The target is a DUF2190 family protein from Desulfovibrionaceae, or possibly one domain of it. The site is mostly loops, with a few strand residues, and mixes small hydrophobic patches, exposed backbone and acidic side chains.

Target sequence: MAQNHICKGKVLDWTNGTGSDVLSGQAVVVGSIFAVALGDIADGESGVLSISEVYALPKAAEALTQGAKVYWDVDGDPKNGVVGSGALTATALNNVYTGVVMNAAVADAETVNVKINA

The starting binder is a nanobody: QVKLQQSGGGLVQPGGSLRLSCAASESIISNYPVGWYRQAPGNQRELVATIAKDGRTKYADSVKGRFTISRDNAKNTVYLQMNNLEPGDTAVYYCNLHPSGLNLYGGLYWGQGTQVTVSS

Backbone model:
Amino acid sequence: MAQNHICKGKVLDWTNGTGSDVLSGQAVVVGSIFAVALGDIADGESGVLSISEVYALPKAAEALTQGAKVYWDVDGDPKNGVVGSGALTATALNNVYTGVVMNAAVADAETVNVKINA
Amino acid sequence: QVKLQQSGGGLVQPGGSLRLSCAASESIISNYPVGWYRQAPGNQRELVATIAKDGRTKYADSVKGRFTISRDNAKNTVYLQMNNLEPGDTAVYYCNLHPSGLNLYGGLYWGQGTQVTVSS
């Protein structure tokens, strides 16, 4: 283990300054890092975000192949979901890199399994 | 803590109209996309109308042209105008605010539900 090793880097300590409560399983973007809240984090409080592992996340109405890079469109339209609530897409422009697709998902699928920050 | 207060349901004859309201704290309405869902007895909850922060809307085919979702940010309220109601529209209707990134039903901020009954 190198002398400059700190931790495995699987989680991020984070103080919620968004003005709204963040709920367990909610996507949180910290700078350029895509994260998933591991528990409820009230506005003004601190909690833990996951920045690793595989999550089922809402996707746009497009097919996604295994190993494809996906990006979080914060205003995206999830398949069969509320318009503008956020969705993964293969389109990188103006979206936040999220990770890679673990299992192919057809266009009609509502979610896709993504290894985040891979 | 977010609270959603629904109103406007009831009993109506076929062809009639109702307007459902869903009021939230002011800090919430401008920050969240909103969905209206309905659930008839024995059925799964279905999404019938949505409105994004930027005003884009989408409707289920079964209600398209008859239902209109709208938002009044000054009153911190979302509406569902339901026209030409049919017996198949009978259900409990729920509003929902969607925090970004939550899966499937997404939002944890649900209204309490309001019964709409369409019968002659």

Numbering is sequential along each chain, not by an antibody scheme. All structures here, and every gain, loss or tie, are computed rather than measured.

Initially, the binder's Pro33 (CDR1), Leu47 (framework), Thr50, Ala52 and Lys58 (CDR2) and His98 (CDR3) cover the target's Gly81 to Ser85 stretch. Lys53 and Arg56 in CDR2 form salt bridges with target Asp75 and Asp77, while Pro99 and Leu102 in CDR3 lie against target Gln26. Each mutant is made from the best design so far, the working design, and compared with it.

Consider Val34 to Ala (CDR1), Lys58 to Gly and Ser100 to Gly (CDR3). Predicted affinity is lowered, and the pose is uncertain. Lys58 rested on target Val83, while the other two only grazed the target. Glycines may cost packing and loosen the loops.

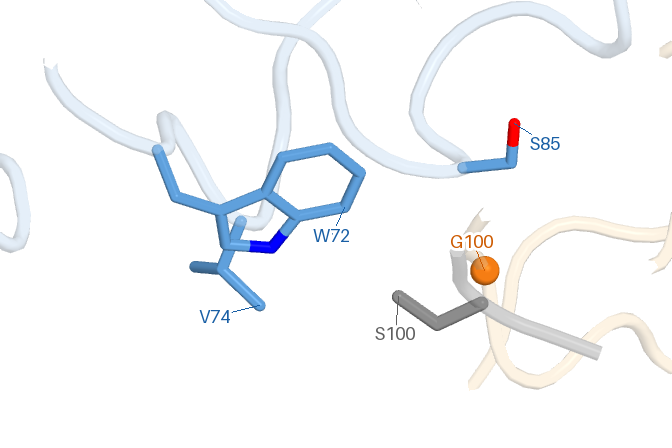
Ser100 to Gly near target Trp72, Val74 and Ser85, with the old side chain gray, the new orange and target residues blue. Only one of the repeated predictions is pictured each time, with dashes for its possible hydrogen bonds; the description keeps to bonds found in a majority of the models.

The predicted change in binding for Thr50 to Val with His98 to Val is a large decrease, with no reliable pose. Both originals contact target Val82, and Thr50 also hydrogen-bonds to the target's Val83 backbone. Valine has neither threonine's hydroxyl nor histidine's ring, and either loss could matter.

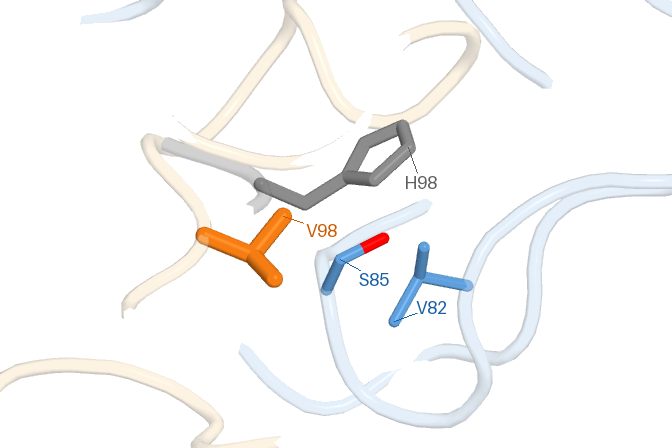
His98 to Val beside target Val82 and Ser85.

According to the prediction, the mutant with Ala52 to Met and Pro99 to Leu binds far worse than the working design. Its placement is unclear. Ala52 sits against target Val83, where methionine may not fit, and leucine gives up proline's rigidity beside target Gln26.

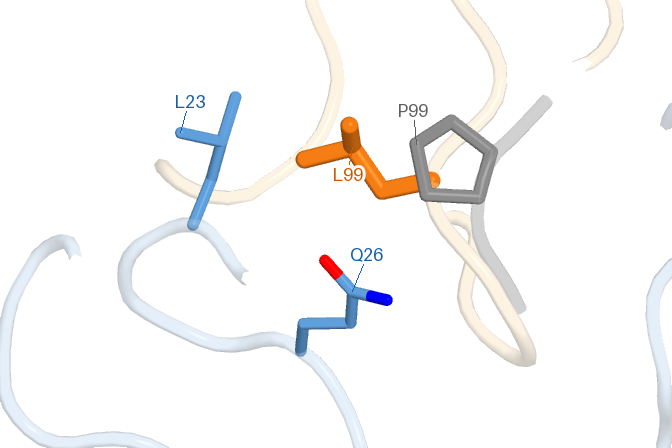
Pro99 to Leu near target Leu23 and Gln26.

With Arg56 to Glu and Pro99 to Met, predicted affinity falls sharply, and no convincing complex emerges. Arg56 bonded to target Asp77 and the Asp75 backbone, so glutamate probably brings repulsion, though the proline edit may contribute.

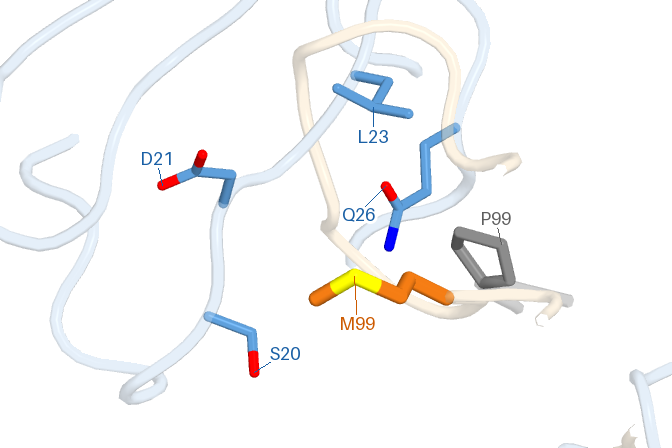
Pro99 to Met, overlaid on the earlier pose, near target Ser20, Asp21, Leu23 and Gln26.

Take Lys58 to Arg and Gly101 to Ala (CDR3). Predicted affinity is essentially unchanged. Arginine keeps the contact with target Val83 and adds hydrogen bonds to the target backbone at Pro78 and Gly81, while alanine, like glycine, only brushes the surface. The added contacts bring no net gain, and neither edit is kept.

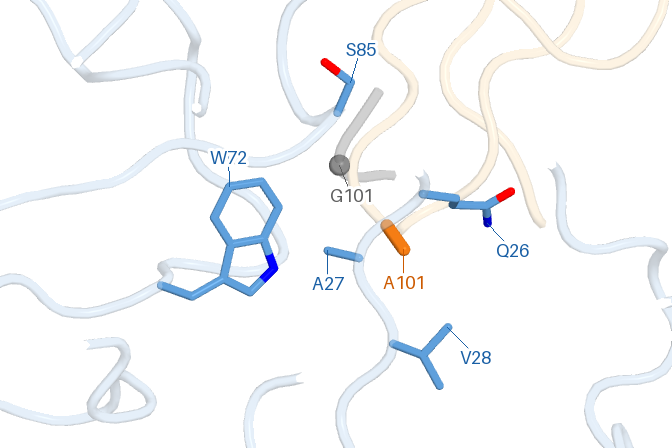
Gly101 to Ala near target Gln26, Ala27, Trp72 and Ser85.

For Ile51 to Val (CDR2), Ala52 to Phe and Gly101 to Tyr, the computed change is a large decrease, without a trustworthy pose. Ile51 hardly met the target. The other edits put rings where tiny residues faced target Val83 and Trp72, so crowding is plausible.

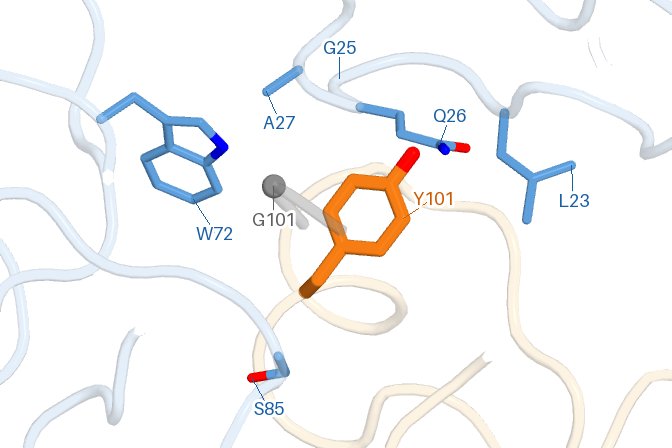
Gly101 to Tyr, overlaid on the earlier pose, near target Gln26, Ala27, Trp72 and Ser85.

The mutant with Val34 to Ala, Thr50 to Val and Ala52 to Pro is predicted to bind much worse. Its pose is unresolved. Thr50 loses the hydroxyl it offered near target Val83, and proline may distort CDR2 there.

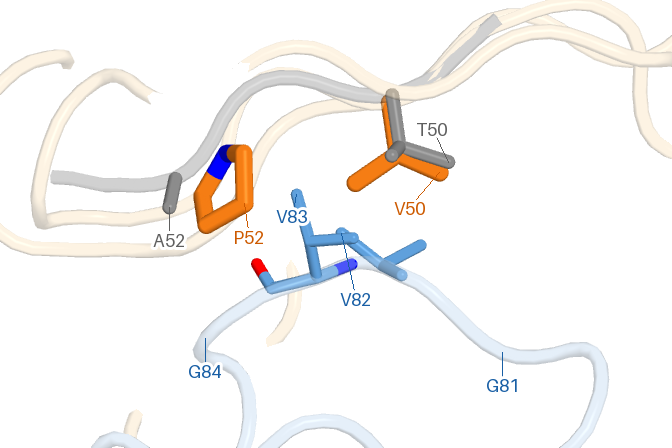
Thr50 to Val and Ala52 to Pro, overlaid on the earlier pose, beside target Val82 and Val83.

With Pro99 to His and Leu108 to Pro (CDR3), modelled affinity stays about where it was. Histidine packs against target Ser20 and Gln26 and hydrogen-bonds to the latter, while Pro108 settles onto target Leu23, which leucine only skimmed. Proline at 99 thus appears replaceable, but the starting design stays.

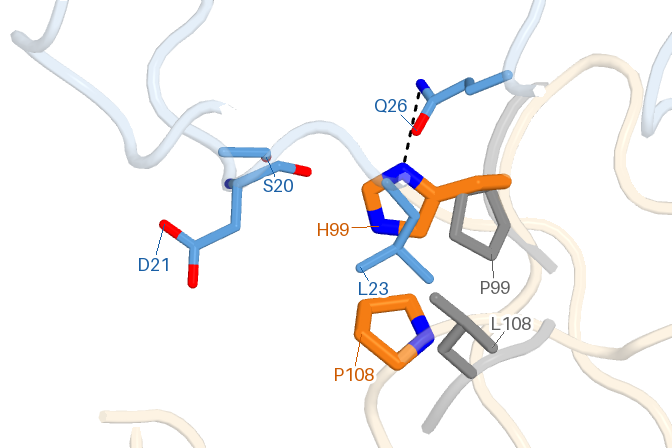
Pro99 to His and Leu108 to Pro near target Ser20, Asp21, Leu23 and Gln26.

Consider Tyr32 to Phe (CDR1) and Leu104 to Arg (CDR3). Predicted affinity is raised greatly. Leu104 scarcely reached target Thr111, whereas arginine forms a salt bridge with target Glu110. Phe32 remains marginal near target Ser20, so the charge pair is the likelier cause, though it is not tested alone. Both edits enter the working design.

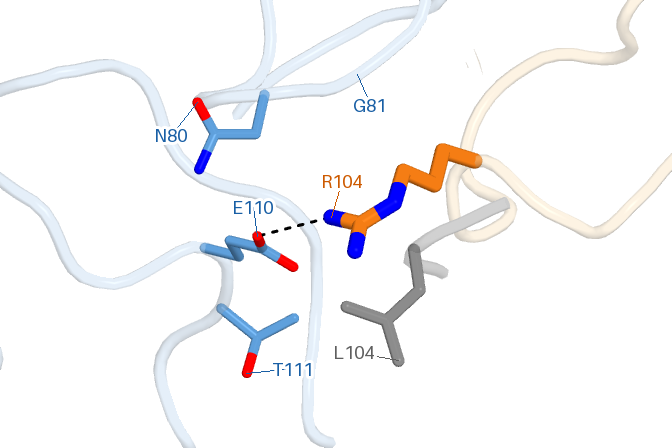
Leu104 to Arg near target Asn80, Glu110 and Thr111.

The predicted change for Phe32 to Trp, Thr50 to Pro and Pro99 to Phe is a steep decrease, with no dependable placement. Larger rings must fit near target Ser20 and Gln26, and proline may disturb the strand facing target Val82.

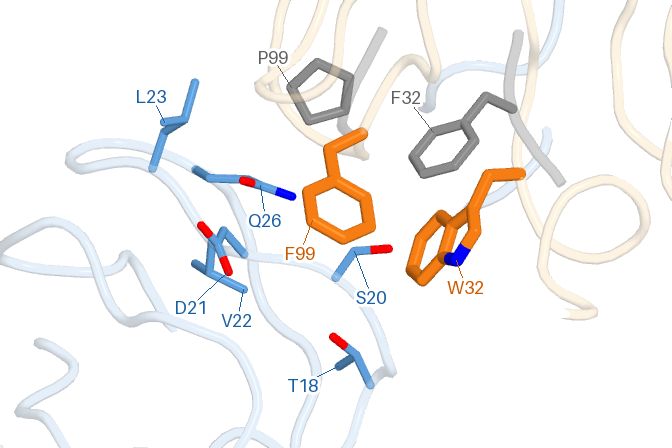
Pro99 to Phe and Phe32 to Trp near target Ser20, Asp21, Leu23 and Gln26.

According to the prediction, Val34 to Ile, Arg56 to Tyr and Gly107 to Arg (CDR3) make binding far worse. The pose is in doubt. Val34 and Gly107 had little target contact, but tyrosine cannot replace the salt bridge to target Asp77, again suggesting a need for positive charge.

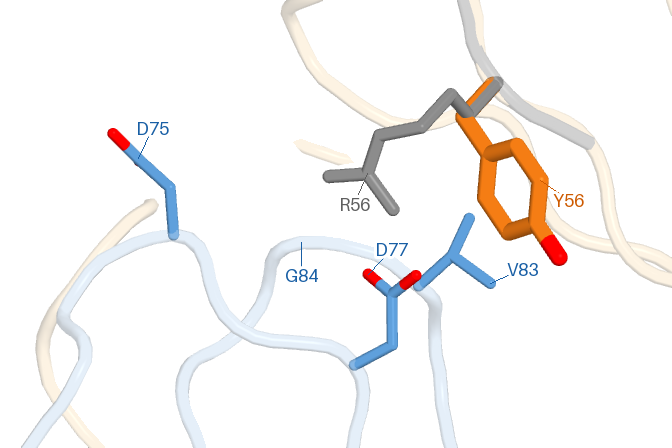
Arg56 to Tyr, overlaid on the earlier pose, near target Asp75, Asp77 and Val83.

With Ser100 to Trp and Tyr109 to Arg (CDR3), predicted affinity falls. Both formerly marginal positions now engage: tryptophan packs on target Val74 and Ser85 and bonds to the Gly84 backbone, and arginine pairs with target Asp21. However, the binder's Lys53 loses its salt bridge to target Asp75, perhaps because the bulky ring shifts the fit.

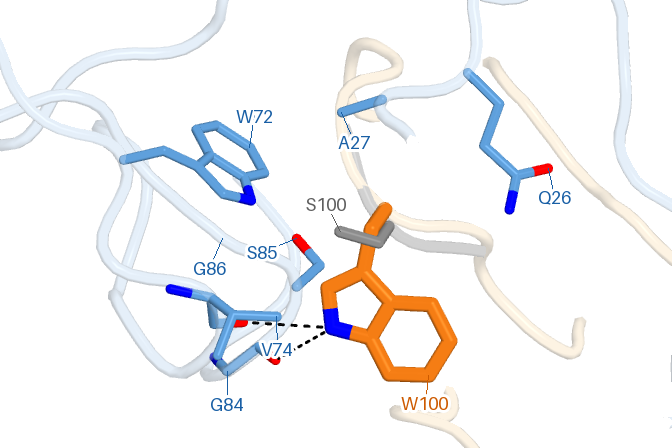
Ser100 to Trp among target Trp72, Val74, Gly84 and Ser85.

Take Phe32 to His and Ser100 to Gln. Modelled affinity is raised. Histidine gains a hydrogen bond to target Ser20. Glutamine reaches further than serine, packing on target Ala27, Trp72 and Val74 and hydrogen-bonding to Trp72 and the backbone of Ala27, Val74 and Ser85. A slim polar side chain seems to suit this hollow. The binder's Tyr109 also engages target Asp21, and Arg104 bonds to the target's Asn80 backbone. Both edits are carried forward.

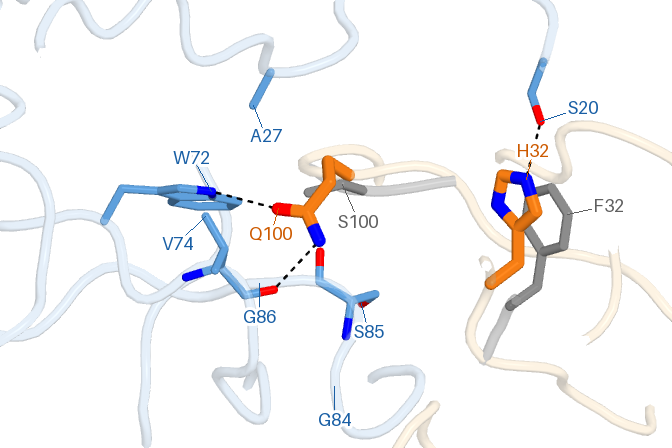
Ser100 to Gln and Phe32 to His with target Ser20, Ala27, Trp72, Val74 and Ser85.

For Gln100 to Ser with Leu102 to Gly, the predicted change is a large decrease. Serine loses glutamine's network. Glycine gains a backbone hydrogen bond to target Ser85 but gives up leucine's packing on target Leu23, Gly25 and Gln26, apparently a poor trade.

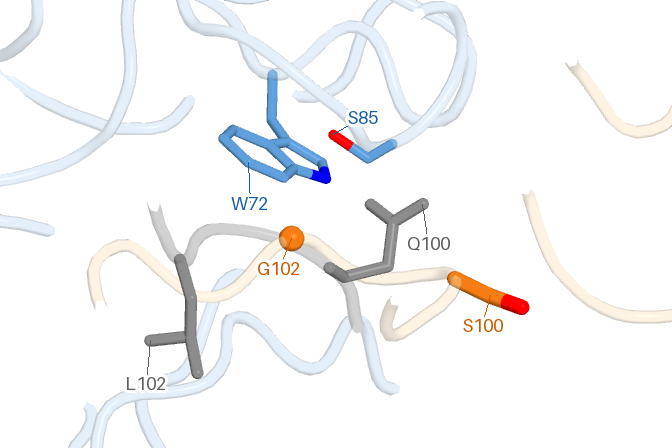
Gln100 to Ser and Leu102 to Gly, with the old binder overlaid on the new pose, near target Trp72 and Ser85.

The mutant with His32 to Gln and Tyr109 to His is predicted to bind far worse. Neither new residue holds a lasting contact, so the bonds to target Ser20 and Asp21 vanish. The binder's Gln100 also loses its hydrogen bond to target Trp72, suggesting that these edge contacts help seat CDR3.

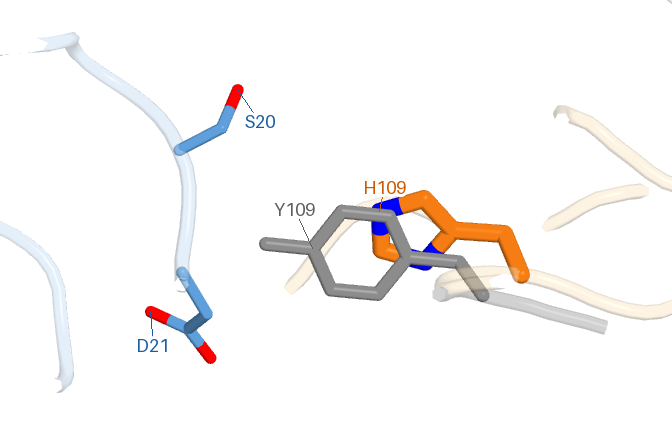
Tyr109 to His near target Ser20 and Asp21.

With Val34 to Ala, Lys58 to Arg and Leu102 to Tyr, predicted affinity rises. Tyrosine keeps leucine's packing and adds a hydrogen bond to the target's Ser24 backbone. Arg58 again reaches the target backbone at Pro78 and Gly81, while Ala34 makes no stable contact. The gain comes although Thr50 loses its hydrogen bond to target Val83, so that bond seems dispensable. No edit can be credited alone, and all three join the working design.

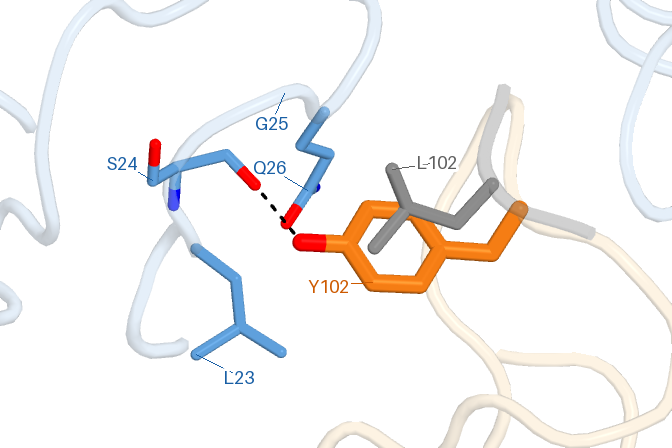
Leu102 to Tyr against target Leu23, Ser24, Gly25 and Gln26.

Consider Thr50 to Phe, Ala52 to Tyr and Leu108 to His. Predicted affinity is lowered sharply, with no credible pose. The aromatic rings probably crowd target Val82 and Val83, and histidine replaces a leucine now packed against target Asp21 and Leu23.

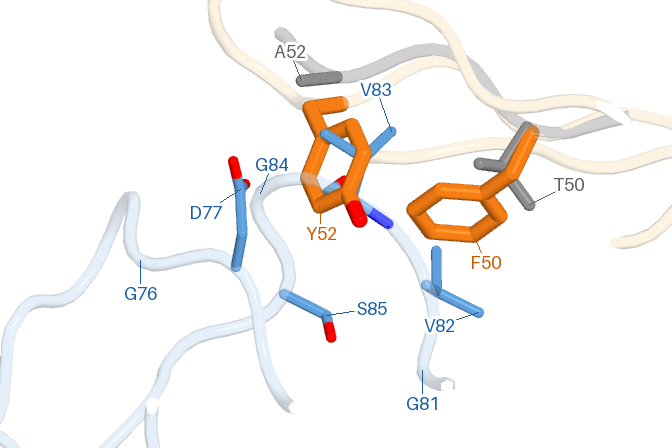
Ala52 to Tyr and Thr50 to Phe, overlaid on the earlier pose, near target Asp77, Val82 and Val83.

The computed change for Thr50 to Met, Tyr102 to Gln and Gly107 to Arg is a large decrease, and the binder's position is uncertain. Glutamine removes the ring lying across target Leu23, Gly25 and Gln26, while the other edits add bulk near target Val82 and Leu23. Any of these could be responsible.

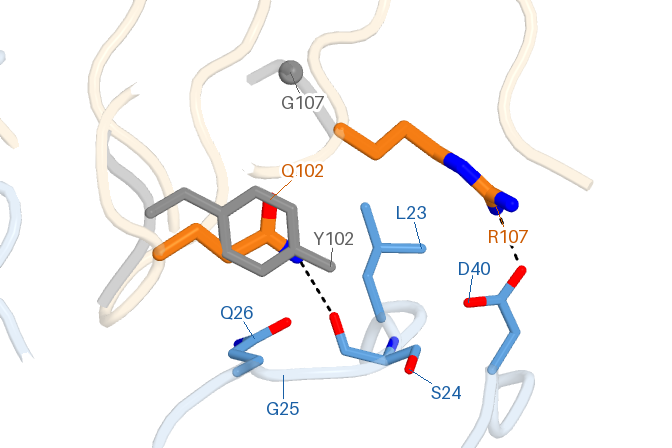
Tyr102 to Gln and Gly107 to Arg near target Leu23, Ser24, Gln26 and Asp40.

The best design overall carries His32, Ala34, Arg58, Gln100, Tyr102 and Arg104. It is predicted to bind far better than the start, with a confidently modelled interface.

Final sequence: QVKLQQSGGGLVQPGGSLRLSCAASESIISNHPAGWYRQAPGNQRELVATIAKDGRTRYADSVKGRFTISRDNAKNTVYLQMNNLEPGDTAVYYCNLHPQGYNRYGGLYWGQGTQVTVSS

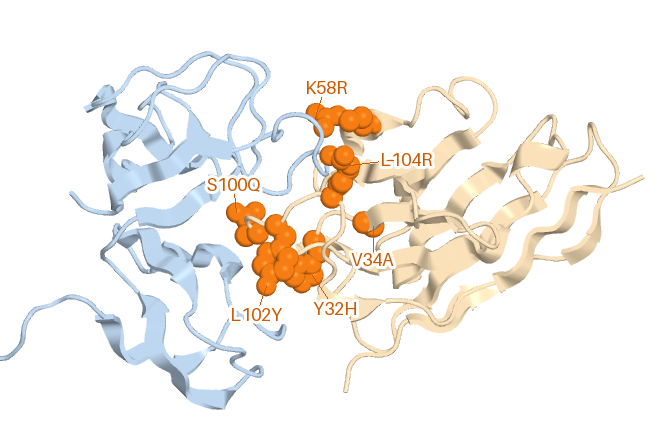
The final complex, with the target pale blue, the binder pale orange and side chains that differ from the start as orange spheres.

For this target, the predictions favor positive charge facing its acids: binder Lys53, Arg56 and Arg104 opposite target Asp75, Asp77 and Glu110. They favor compact Thr50 and Ala52, alongside His98 and Arg58, over target Val82 and Val83. CDR3 does best with glutamine at 100 beside target Trp72, a tiny residue at 101, and a substantial packing side chain such as tyrosine at 102. His32 and Tyr109 supply hydrogen bonds to target Ser20 and Asp21.

They disfavor bulk or proline at binder positions 50 and 52, large rings at 100 and 101, losing the charge at 56, and stripping the side chain from 102. Since every mutant combines edits, these preferences remain inferences.